# A nanobody against alanine–tRNA ligase

The starting design is a 118-residue nanobody that rests all three CDR loops on alanine–tRNA ligase from unclassified Pelagibacteraceae, possibly one domain of the enzyme.

Target: MLYLEDNYKKEFQTSIIKTIENKIFLKETFFYARSGGQPGDQGTITIENKKLNVIDTVKEEGLFAHIVDQEVNISEGTLISAKILWEKRHRHMRMHTTMHLLCSVLPFYVTGGQIGYEKSRIDFDLGENKYDVQILESQINKLIEEDHMVSYQWITKQELDANPSLVRTLSVQPPNVSGKIRLVKIGEIDLQPCGGTHVKTTKEIKKFKFIKFESKGKQNKRIHFKVED

Starting nanobody: QVQLVETGGGLVQPGGSLKLSCAASGSTIILYTMGWYRQAPGKQRELVATMDTLGNTKSEDSVKGRFTISRDNAKNTVYLQMNSLKPEDTAVYYCNAERRFGFARNYWGQGTQVTVSS

Co-folded model of the target and the binder:
């Protein structure tokens, strides 16, 4: 999962492992595969000046399937150039880091989430607690303007189990990569497991905007939001 | 490191009022459940009032209607407005900042003395 090492790698070269119908499997990829509520990357794969549109990226049988908009039959070892659709990827990164900021000011378990291009949603086990939308919006935008650094560290499962305050979800285990779990740290304001892509600093999010609040049951509440330029 | 400094304590007659301040530095109070606690001589420290990160407040029954917790995010300061003071309110009042997830943090101020006496 090379995107865990560099979220900002937009273009790369590699070779084909295999193709099956409209799926391309690459020796190396920086494309994010759909997971944890974050959409899979889109982009292009170029082979000898022919462009193929990647419309989604998913995990299949331990490999990343780059789904293209046509059937393909390309030999193993064929060299390719790949380009991630950066406008979408970067918007997803801004949204994902914003979800972590919402976690920092809402001290409740997360029960769901979905990142979109135009808007996103995150669900909290809020109980009977109320909040003021204007205060929430002001709090998040204050954290954005303070420009906190986003950084990463890796811990063992044993270390995670010894630190239950790190766990933000009730039912979904964090991704385990070769016996390690990645934490995303945002300055001194948030620290939690996450396998998604993030911006470098909170100011890169630019502006948080609340859209609406929705009840998803007795105690579960959904927050719809977007990021603006 | 978060530092909390209480001010505003003192001597007041029964029925009087005081406003305590807790100035925070080193982090923003919007990340914390802020609390006021008190400890009378020979007694255990007890919760007086809290304000969570969302601005929701709770007060103990013994002070409900008389004490109000508030905050000013721009000044990074939490207040306790104390009205209709009684001799039983005599104690050292402490500010507390606590958060539940991520960085396990719990911070206390040095306290400020409130004495309600004729």
């Amino acid at each position: 999962m090379l995107y865990l090492e560099d979220n900002y790698k937009k273009e790369f070269q590699t070779s084909i492992i295999k193709t099956i119908e409209n799926k391309i499997f690459l020796k190396e990829t920086f494309f994010y595969a759909r997971s944890g509520g974050q959409p899979g990357d889109q982009g292009t794969i170029t082979i000898e000046n022919k462009k193929l549109n990647v419309i989604d990226t998913v995990k299949e049988e331990g490999l990343f399937a780059h789904i293209v908009d046509q059937e393909v039959n390309i030999s193993e070892g064929t060299l390719i150039s790949a380009k991630i659709l950066w406008e979408k990827r970067h918007r997803h990164m801004r949204m994902h880091t914003t979800m972590h900021l919402l976690c920092s000011v809402l001290p409740f378990y997360v029960t769901g989430g979905q990142i979109g291009y135009e808007k996103s949603r995150i669900d909290f086990d809020l109980g009977e607690n109320k909040y003021d939308v204007q205060i929430l919006e002001s709090q998040i935008n204050k954290l954005i303007e303070e420009d906190h650094m986003v950084s990463y560290q890796w811990i063992t499962k044993q270390e995670l189990d010894a630190n239950p305050s790190l766990v933000r979800t009730l039912s979904v285990q964090p991704p385990n990569v070769s016996g390690k779990i990645r934490l995303v740290k945002i300055g001194e304001i948030d620290l939690q497991p996450c396998g998604g892509t993030h911006v470098k600093t909170t100011k890169e999010i630019k502006k948080f905007k609340f859209i609406k609040f929705e009840s998803k049951g007795k105690q579960n509440k959904r927050i719809h939001f977007k990021v603006e330029d | 490191q978060v530092q909390l400094v209480e001010t505003g304590g003192g001597l007041v007659q029964p029925g009087g009022s005081l406003k305590l301040s807790c100035a925070a530095s080193g982090s923003t109070i919007i990340l914390y459940t802020m609390g006021w606690y008190r400890q009378a001589p020979g007694k255990q420290r007890e919760l007086v009032a809290t304000m969570d990160t969302l601005g929701n407040t709770k007060s103990e029954d013994s002070v409900k209607g008389r004490f109000t917790i508030s905050r000013d995010n721009a000044k990074n300061t939490v207040y306790l407005q104390m009205n209709s003071l009684k001799p039983e309110d005599t104690a050292v009042y402490y500010c507390n900042a606590e958060r539940r997830f991520g960085f396990a943090r719990n911070y206390w101020g040095q306290g400020t003395q409130v004495t309600v006496s004729s």

Numbering is sequential along each chain. The nanobody's CDR1 touches target Ser104, Gln139 and Ile189, while CDR2 lies against target Val105, Leu106, Phe108, Lys130 and Tyr131. CDR3 stretches from the target's Pro107–Tyr109 loop past Ser165 to the Lys185–Leu191 segment.

All structures and binding effects here are computed, not measured, and may be mistaken. Mutations are always in the nanobody, and each variant is built on and compared with the reference, the best design so far.

## 1. What does Ile30Leu/Leu31Phe/Phe101Tyr do?

Predicted affinity falls sharply. In the reference, CDR1's Ile30 touches target Gln139, Leu31 meets target Ser104 and Ile189, and CDR3's Phe101 lies against target Pro107–Tyr109 and Arg168. The variant cannot be placed reliably, so whether the added bulk or the new hydroxyl is responsible stays open.

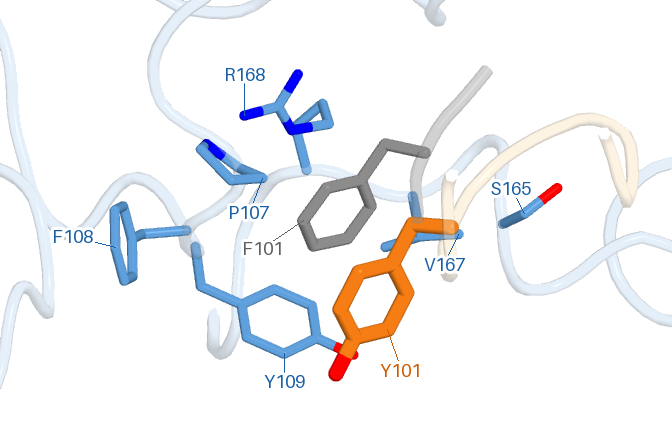
Phe101Tyr overlaid on the earlier pose near target Pro107–Tyr109 and Arg168, with the old side chain gray, the new orange and target residues blue. These views use one predicted model apiece and draw its polar contacts as dashes; the text goes by what most predictions agree on, which may be fewer bonds.

## 2. How does Leu54Phe/Arg100Glu/Phe101Ile fare?

It is a far poorer predicted binder, with no dependable pose. CDR2's Leu54 fits among target Leu106, Phe108 and Tyr131, where a ring may be too large. Glutamate also cannot donate the hydrogen bond that Arg100 gives the target's Pro107 backbone, and isoleucine reshapes the contact at 101.

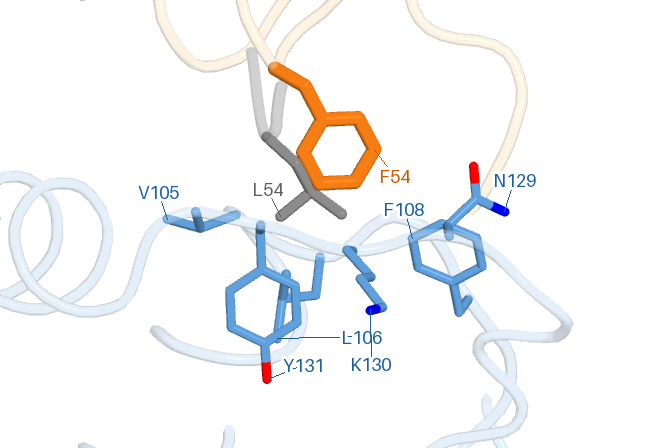
Leu54Phe beside target Leu106, Phe108 and Tyr131.

## 3. What follows from Thr53Val/Arg100Pro/Gly102Tyr?

Binding becomes much less likely, by the model, and no clear pose emerges. Valine lacks the hydroxyl with which CDR2's Thr53 can bond to the target's Val105 backbone. Proline constrains CDR3, and tyrosine may crowd the spot where Gly102 hydrogen-bonds to target Ser165.

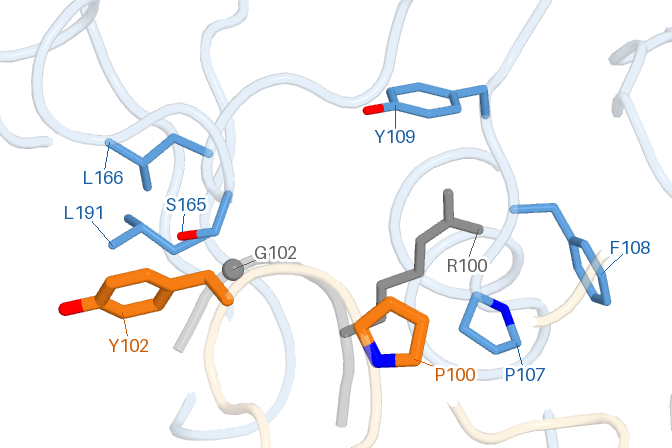
Gly102Tyr and Arg100Pro near target Pro107–Tyr109 and Ser165.

## 4. What about Leu31Phe/Ala104Pro/Arg105Gly?

Predicted affinity rises, and this variant becomes the reference. Phe31 keeps leucine's contacts with target Ser104 and Ile189 and also reaches target Val105 and Leu143. In CDR3, Pro104 settles against target Ser165, which alanine only grazed.

Better packing plausibly outweighs the losses: Arg105's salt bridge to target Glu188, Arg100's bond to target Pro107, and one of Gly102's bonds to target Ser165. No mutation can take sole credit, but Phe31 is evidently tolerable despite variant 1.

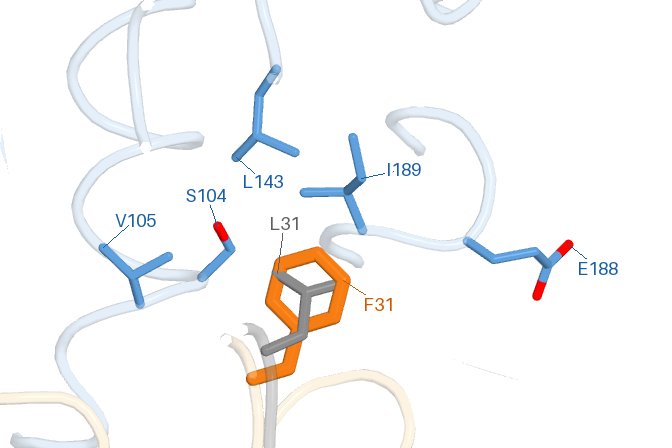
Leu31Phe among target Ser104, Val105, Leu143 and Ile189.

## 5. What does Leu54Gln/Asn56Glu/Gly102Leu bring?

It is predicted to diminish binding greatly, leaving the pose uncertain. Glutamine brings a polar group to Leu54's hydrophobic site. Glutamate cannot donate hydrogen bonds as CDR2's Asn56 can to target Asn129 and the Lys130 backbone, and leucine adds bulk at 102.

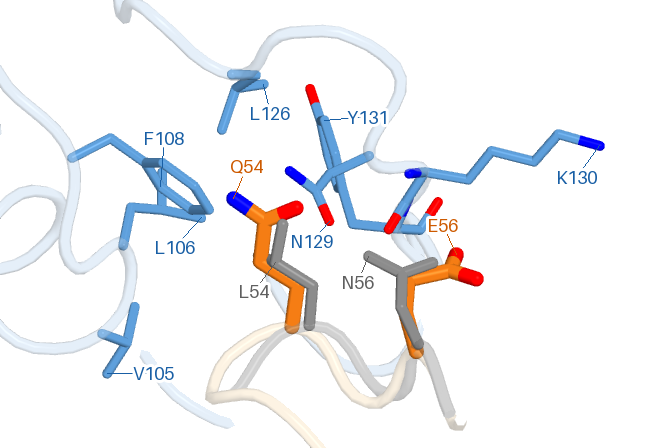
Leu54Gln and Asn56Glu overlaid on the earlier pose near target Leu106, Phe108 and Asn129–Tyr131.

## 6. How does Asn56Tyr/Arg99Lys/Phe103Ser compare?

The model finds it far less likely to bind and gives no trustworthy pose. Besides replacing Asn56's amide, it alters two CDR3 contacts. Lysine keeps Arg99's charge but may not reproduce its bonds to the backbone of target Glu188 and Ile189. Serine is probably too small to cover target Lys185 and Glu188–Leu191 as Phe103 does.

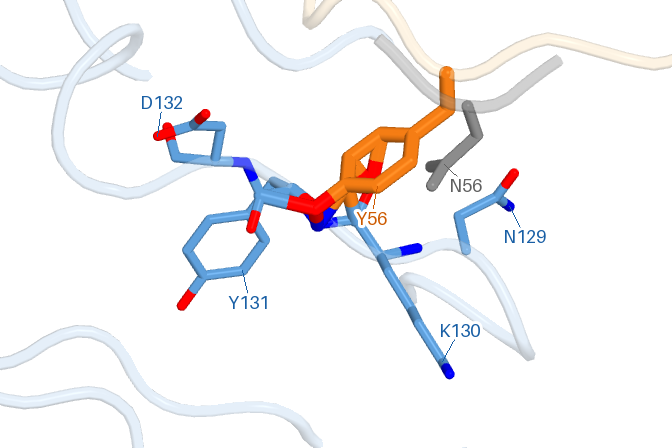
Asn56Tyr beside target Asn129, Lys130 and Tyr131.

## 7. What happens with Thr53Ala/Arg100Asp/Phe101Leu?

Predicted affinity falls steeply, and the nanobody finds no convincing position. Arg100 now only brushes the target, though reversing its charge could still matter. Alanine removes Thr53's bond to target Val105, and leucine may fit the target's Pro107–Tyr109 loop less well.

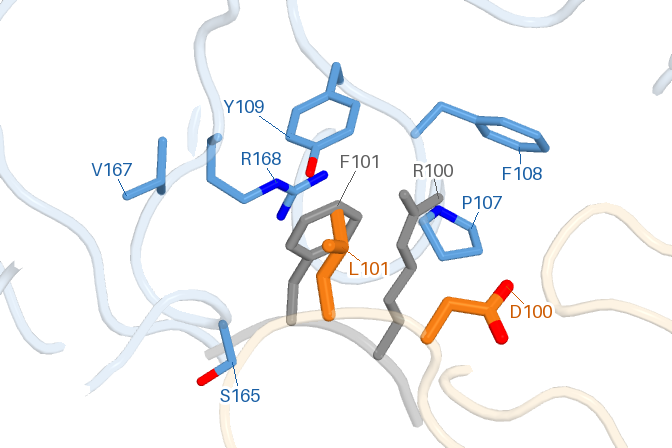
Phe101Leu and Arg100Asp overlaid on the earlier pose near target Pro107–Tyr109 and Arg168.

## 8. Where does Phe31Arg/Phe103Glu/Pro104Leu lead?

It yields a much poorer predicted binder without a credible pose. Two rings that cover nonpolar target surface become charged, and Glu103 might be repelled by target Glu188 and Asp190. The proline resting on target Ser165 goes too.

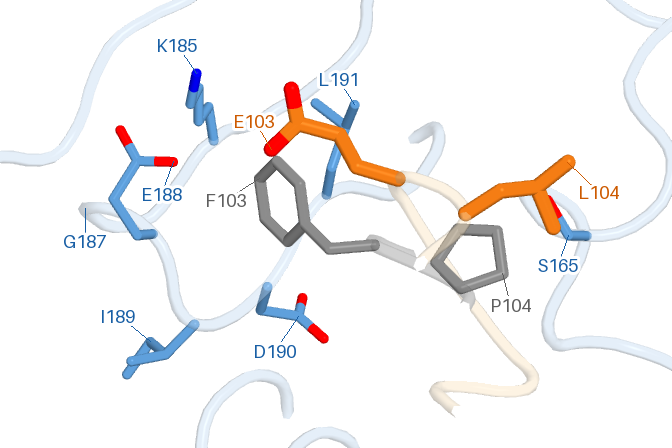
Phe103Glu and Pro104Leu near target Ser165, Lys185 and Glu188–Leu191.

## 9. What is the effect of Arg99Ser/Gly102Ser/Phe103Tyr?

The trio is predicted to diminish binding severely, and the pose is unresolved. Serine at 99 is probably too short to reach the target's Glu188–Ile189 backbone. The hydroxyls added at 102 and 103 may also contribute.

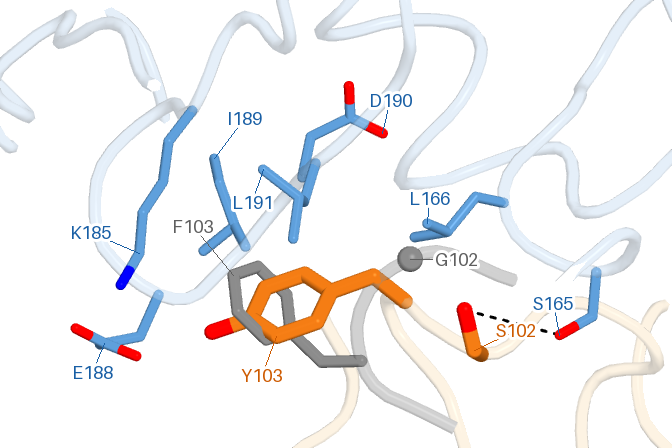
Phe103Tyr and Gly102Ser near target Ser165 and Glu188–Leu191.

## 10. How does Phe31Leu/Asp52Asn/Phe103Pro turn out?

Predicted affinity falls. Leu31 gives up target Val105 and Leu143, and Pro103 keeps only target Asp190 from phenylalanine's broad footprint. CDR2's Asn52 skims target Asn129, as aspartate did. A new backbone bond from Gly102 to target Leu191 apparently cannot repay the lost packing.

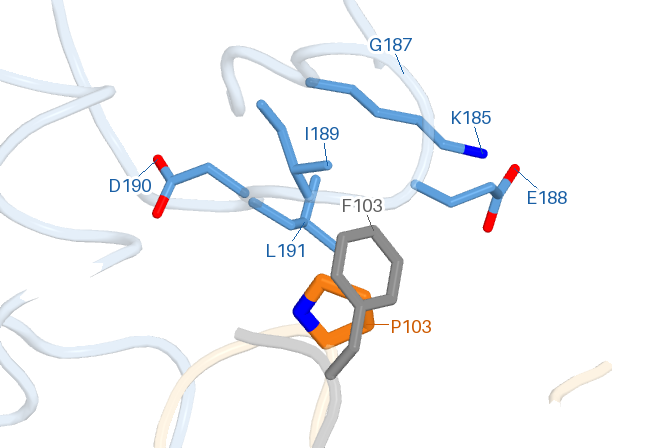
Phe103Pro beside target Lys185 and Glu188–Leu191.

## 11. What does Asp52Asn do alone?

It is predicted to boost binding and joins the reference. Asn52 now hydrogen-bonds to target Asn129, plausibly because an amide can donate as well as accept. Arg100 also gains packing and a hydrogen bond with target Tyr109. This suggests that variant 10 suffered from its other mutations.

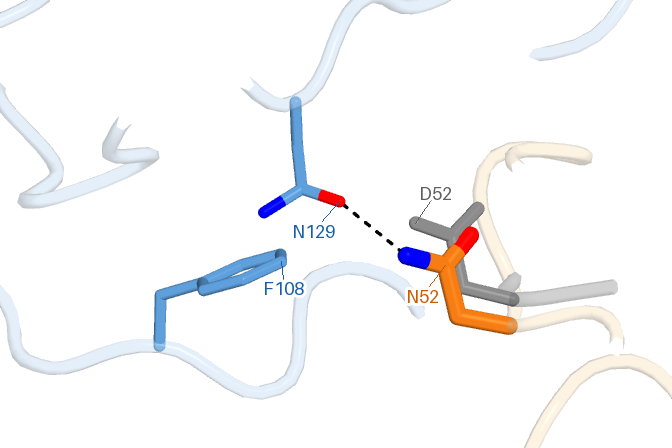
Asp52Asn near target Asn129 and Phe108.

## 12. What comes of Thr33Glu/Arg100Lys/Phe101Met?

This is a better predicted binder, and all three mutations carry forward. CDR1's position 33 makes no lasting target contact before or after, and Lys100 loses arginine's hold on target Tyr109. Flexible Met101 keeps phenylalanine's contacts with target Pro107–Tyr109 and Arg168, but not Ser165. The contacts do not explain the gain.

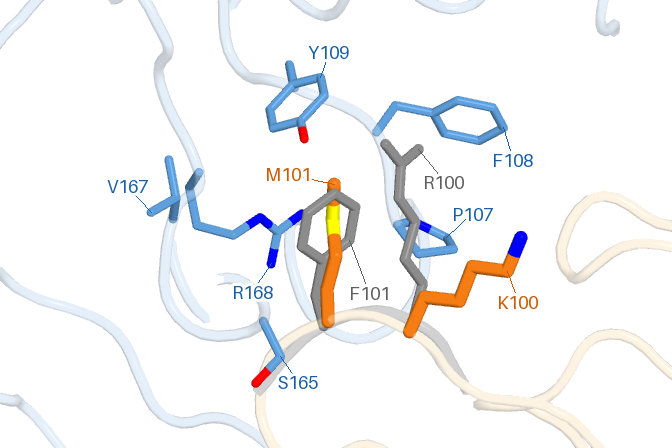
Phe101Met and Arg100Lys near target Pro107–Tyr109, Ser165 and Arg168.

## 13. What does Gly102Leu do alone?

The nanobody becomes far less likely to bind, by the model, and loses its defined pose. Gly102 bonds backbone to backbone with target Ser165, a close approach that probably leaves no room for leucine. This mutation could suffice to explain variant 5.

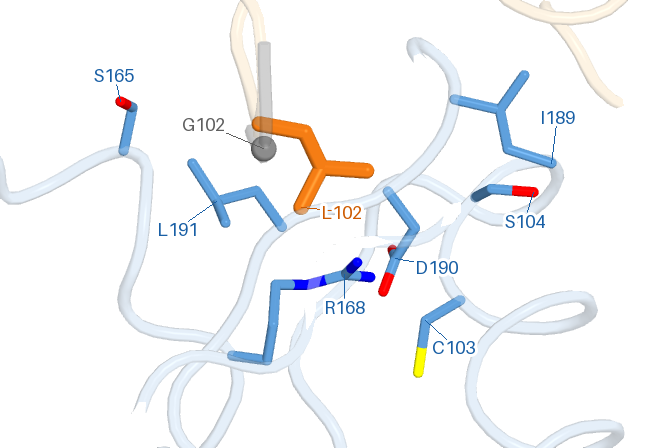
Gly102Leu among target Ser165, Arg168 and Ile189–Leu191.

## 14. How does Ile30Val/Phe31Ser/Thr53Ala perform?

Predicted affinity falls a long way. Val30 gains packing on target Gln139 and Leu143, and Arg99 regains its bond to target Glu188. But Ser31 touches only target Ser104, and Ala53 loses the bond to target Val105. Leu54 also slips off target Lys130 and Phe103 off target Ile189, suggesting a wider loosening.

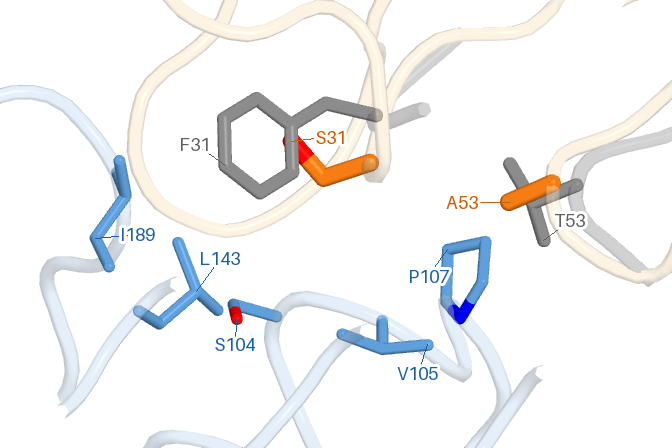
Phe31Ser and Thr53Ala near target Ser104, Val105, Pro107 and Leu143.

## 15. What results from Phe31Tyr/Gly102Ala/Phe103Leu?

It is a poorer predicted binder. Tyr31 loses target Val105 and Leu143, perhaps because its hydroxyl suits that nonpolar patch badly, and Leu103 no longer reaches target Lys185. Ala102 keeps the backbone bond to target Ser165 and touches target Asp190, so a methyl seems to fit. Arg99 gains a bond to the target's Ser104 backbone, evidently without offsetting the losses.

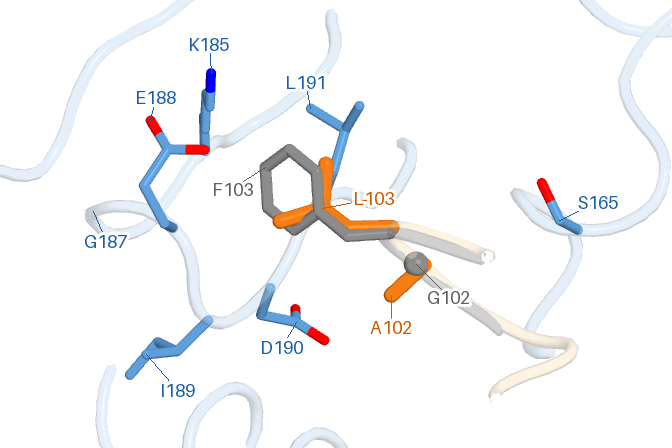
Phe103Leu and Gly102Ala near target Ser165, Lys185 and Glu188–Leu191.

## The resulting design

The best design is variant 12, carrying Leu31Phe/Thr33Glu/Asp52Asn/Arg100Lys/Phe101Met/Ala104Pro/Arg105Gly. It is a far better predicted binder than the start, with a confidently modelled interface.

Final nanobody: QVQLVETGGGLVQPGGSLKLSCAASGSTIIFYEMGWYRQAPGKQRELVATMNTLGNTKSEDSVKGRFTISRDNAKNTVYLQMNSLKPEDTAVYYCNAERKMGFPGNYWGQGTQVTVSS

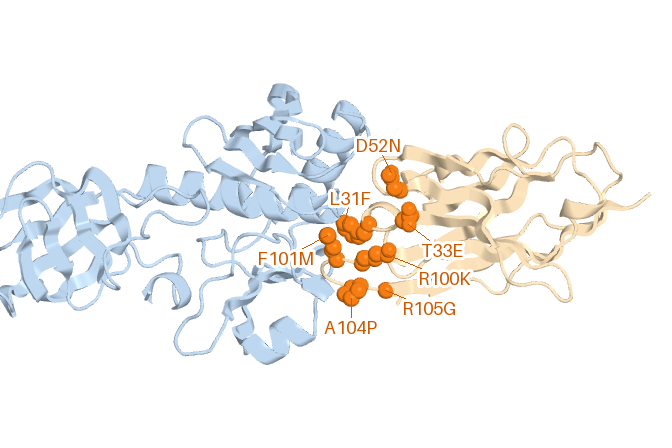
The final complex, with the target pale blue, the nanobody pale orange and side chains that differ from the start as orange spheres.

## What this target wants

The predictions favor hydrophobic side chains at four nanobody positions. Phe31 covers target Val105, Leu143 and Ile189, while Leu54 sits among target Leu106, Phe108 and Tyr131. Methionine or phenylalanine at 101 lies on target Pro107–Tyr109, and Phe103 spans target Lys185 and Glu188–Leu191.

Around these, they favor hydrogen bonds from Asn52 to target Asn129, and from Thr53, Asn56, Arg99 and Gly102 to the backbone of target Val105, Lys130, Ile189 and Ser165, respectively. Pro104 adds packing on target Ser165, while the salt bridge from nanobody position 105 appears dispensable.

The predictions argue against bulk at 102, smaller or more polar residues at 31 and 103, losing Thr53's hydroxyl, and acidic residues at 100. Only Asp52Asn and Gly102Leu are tested alone, so the other preferences are inferred from combinations.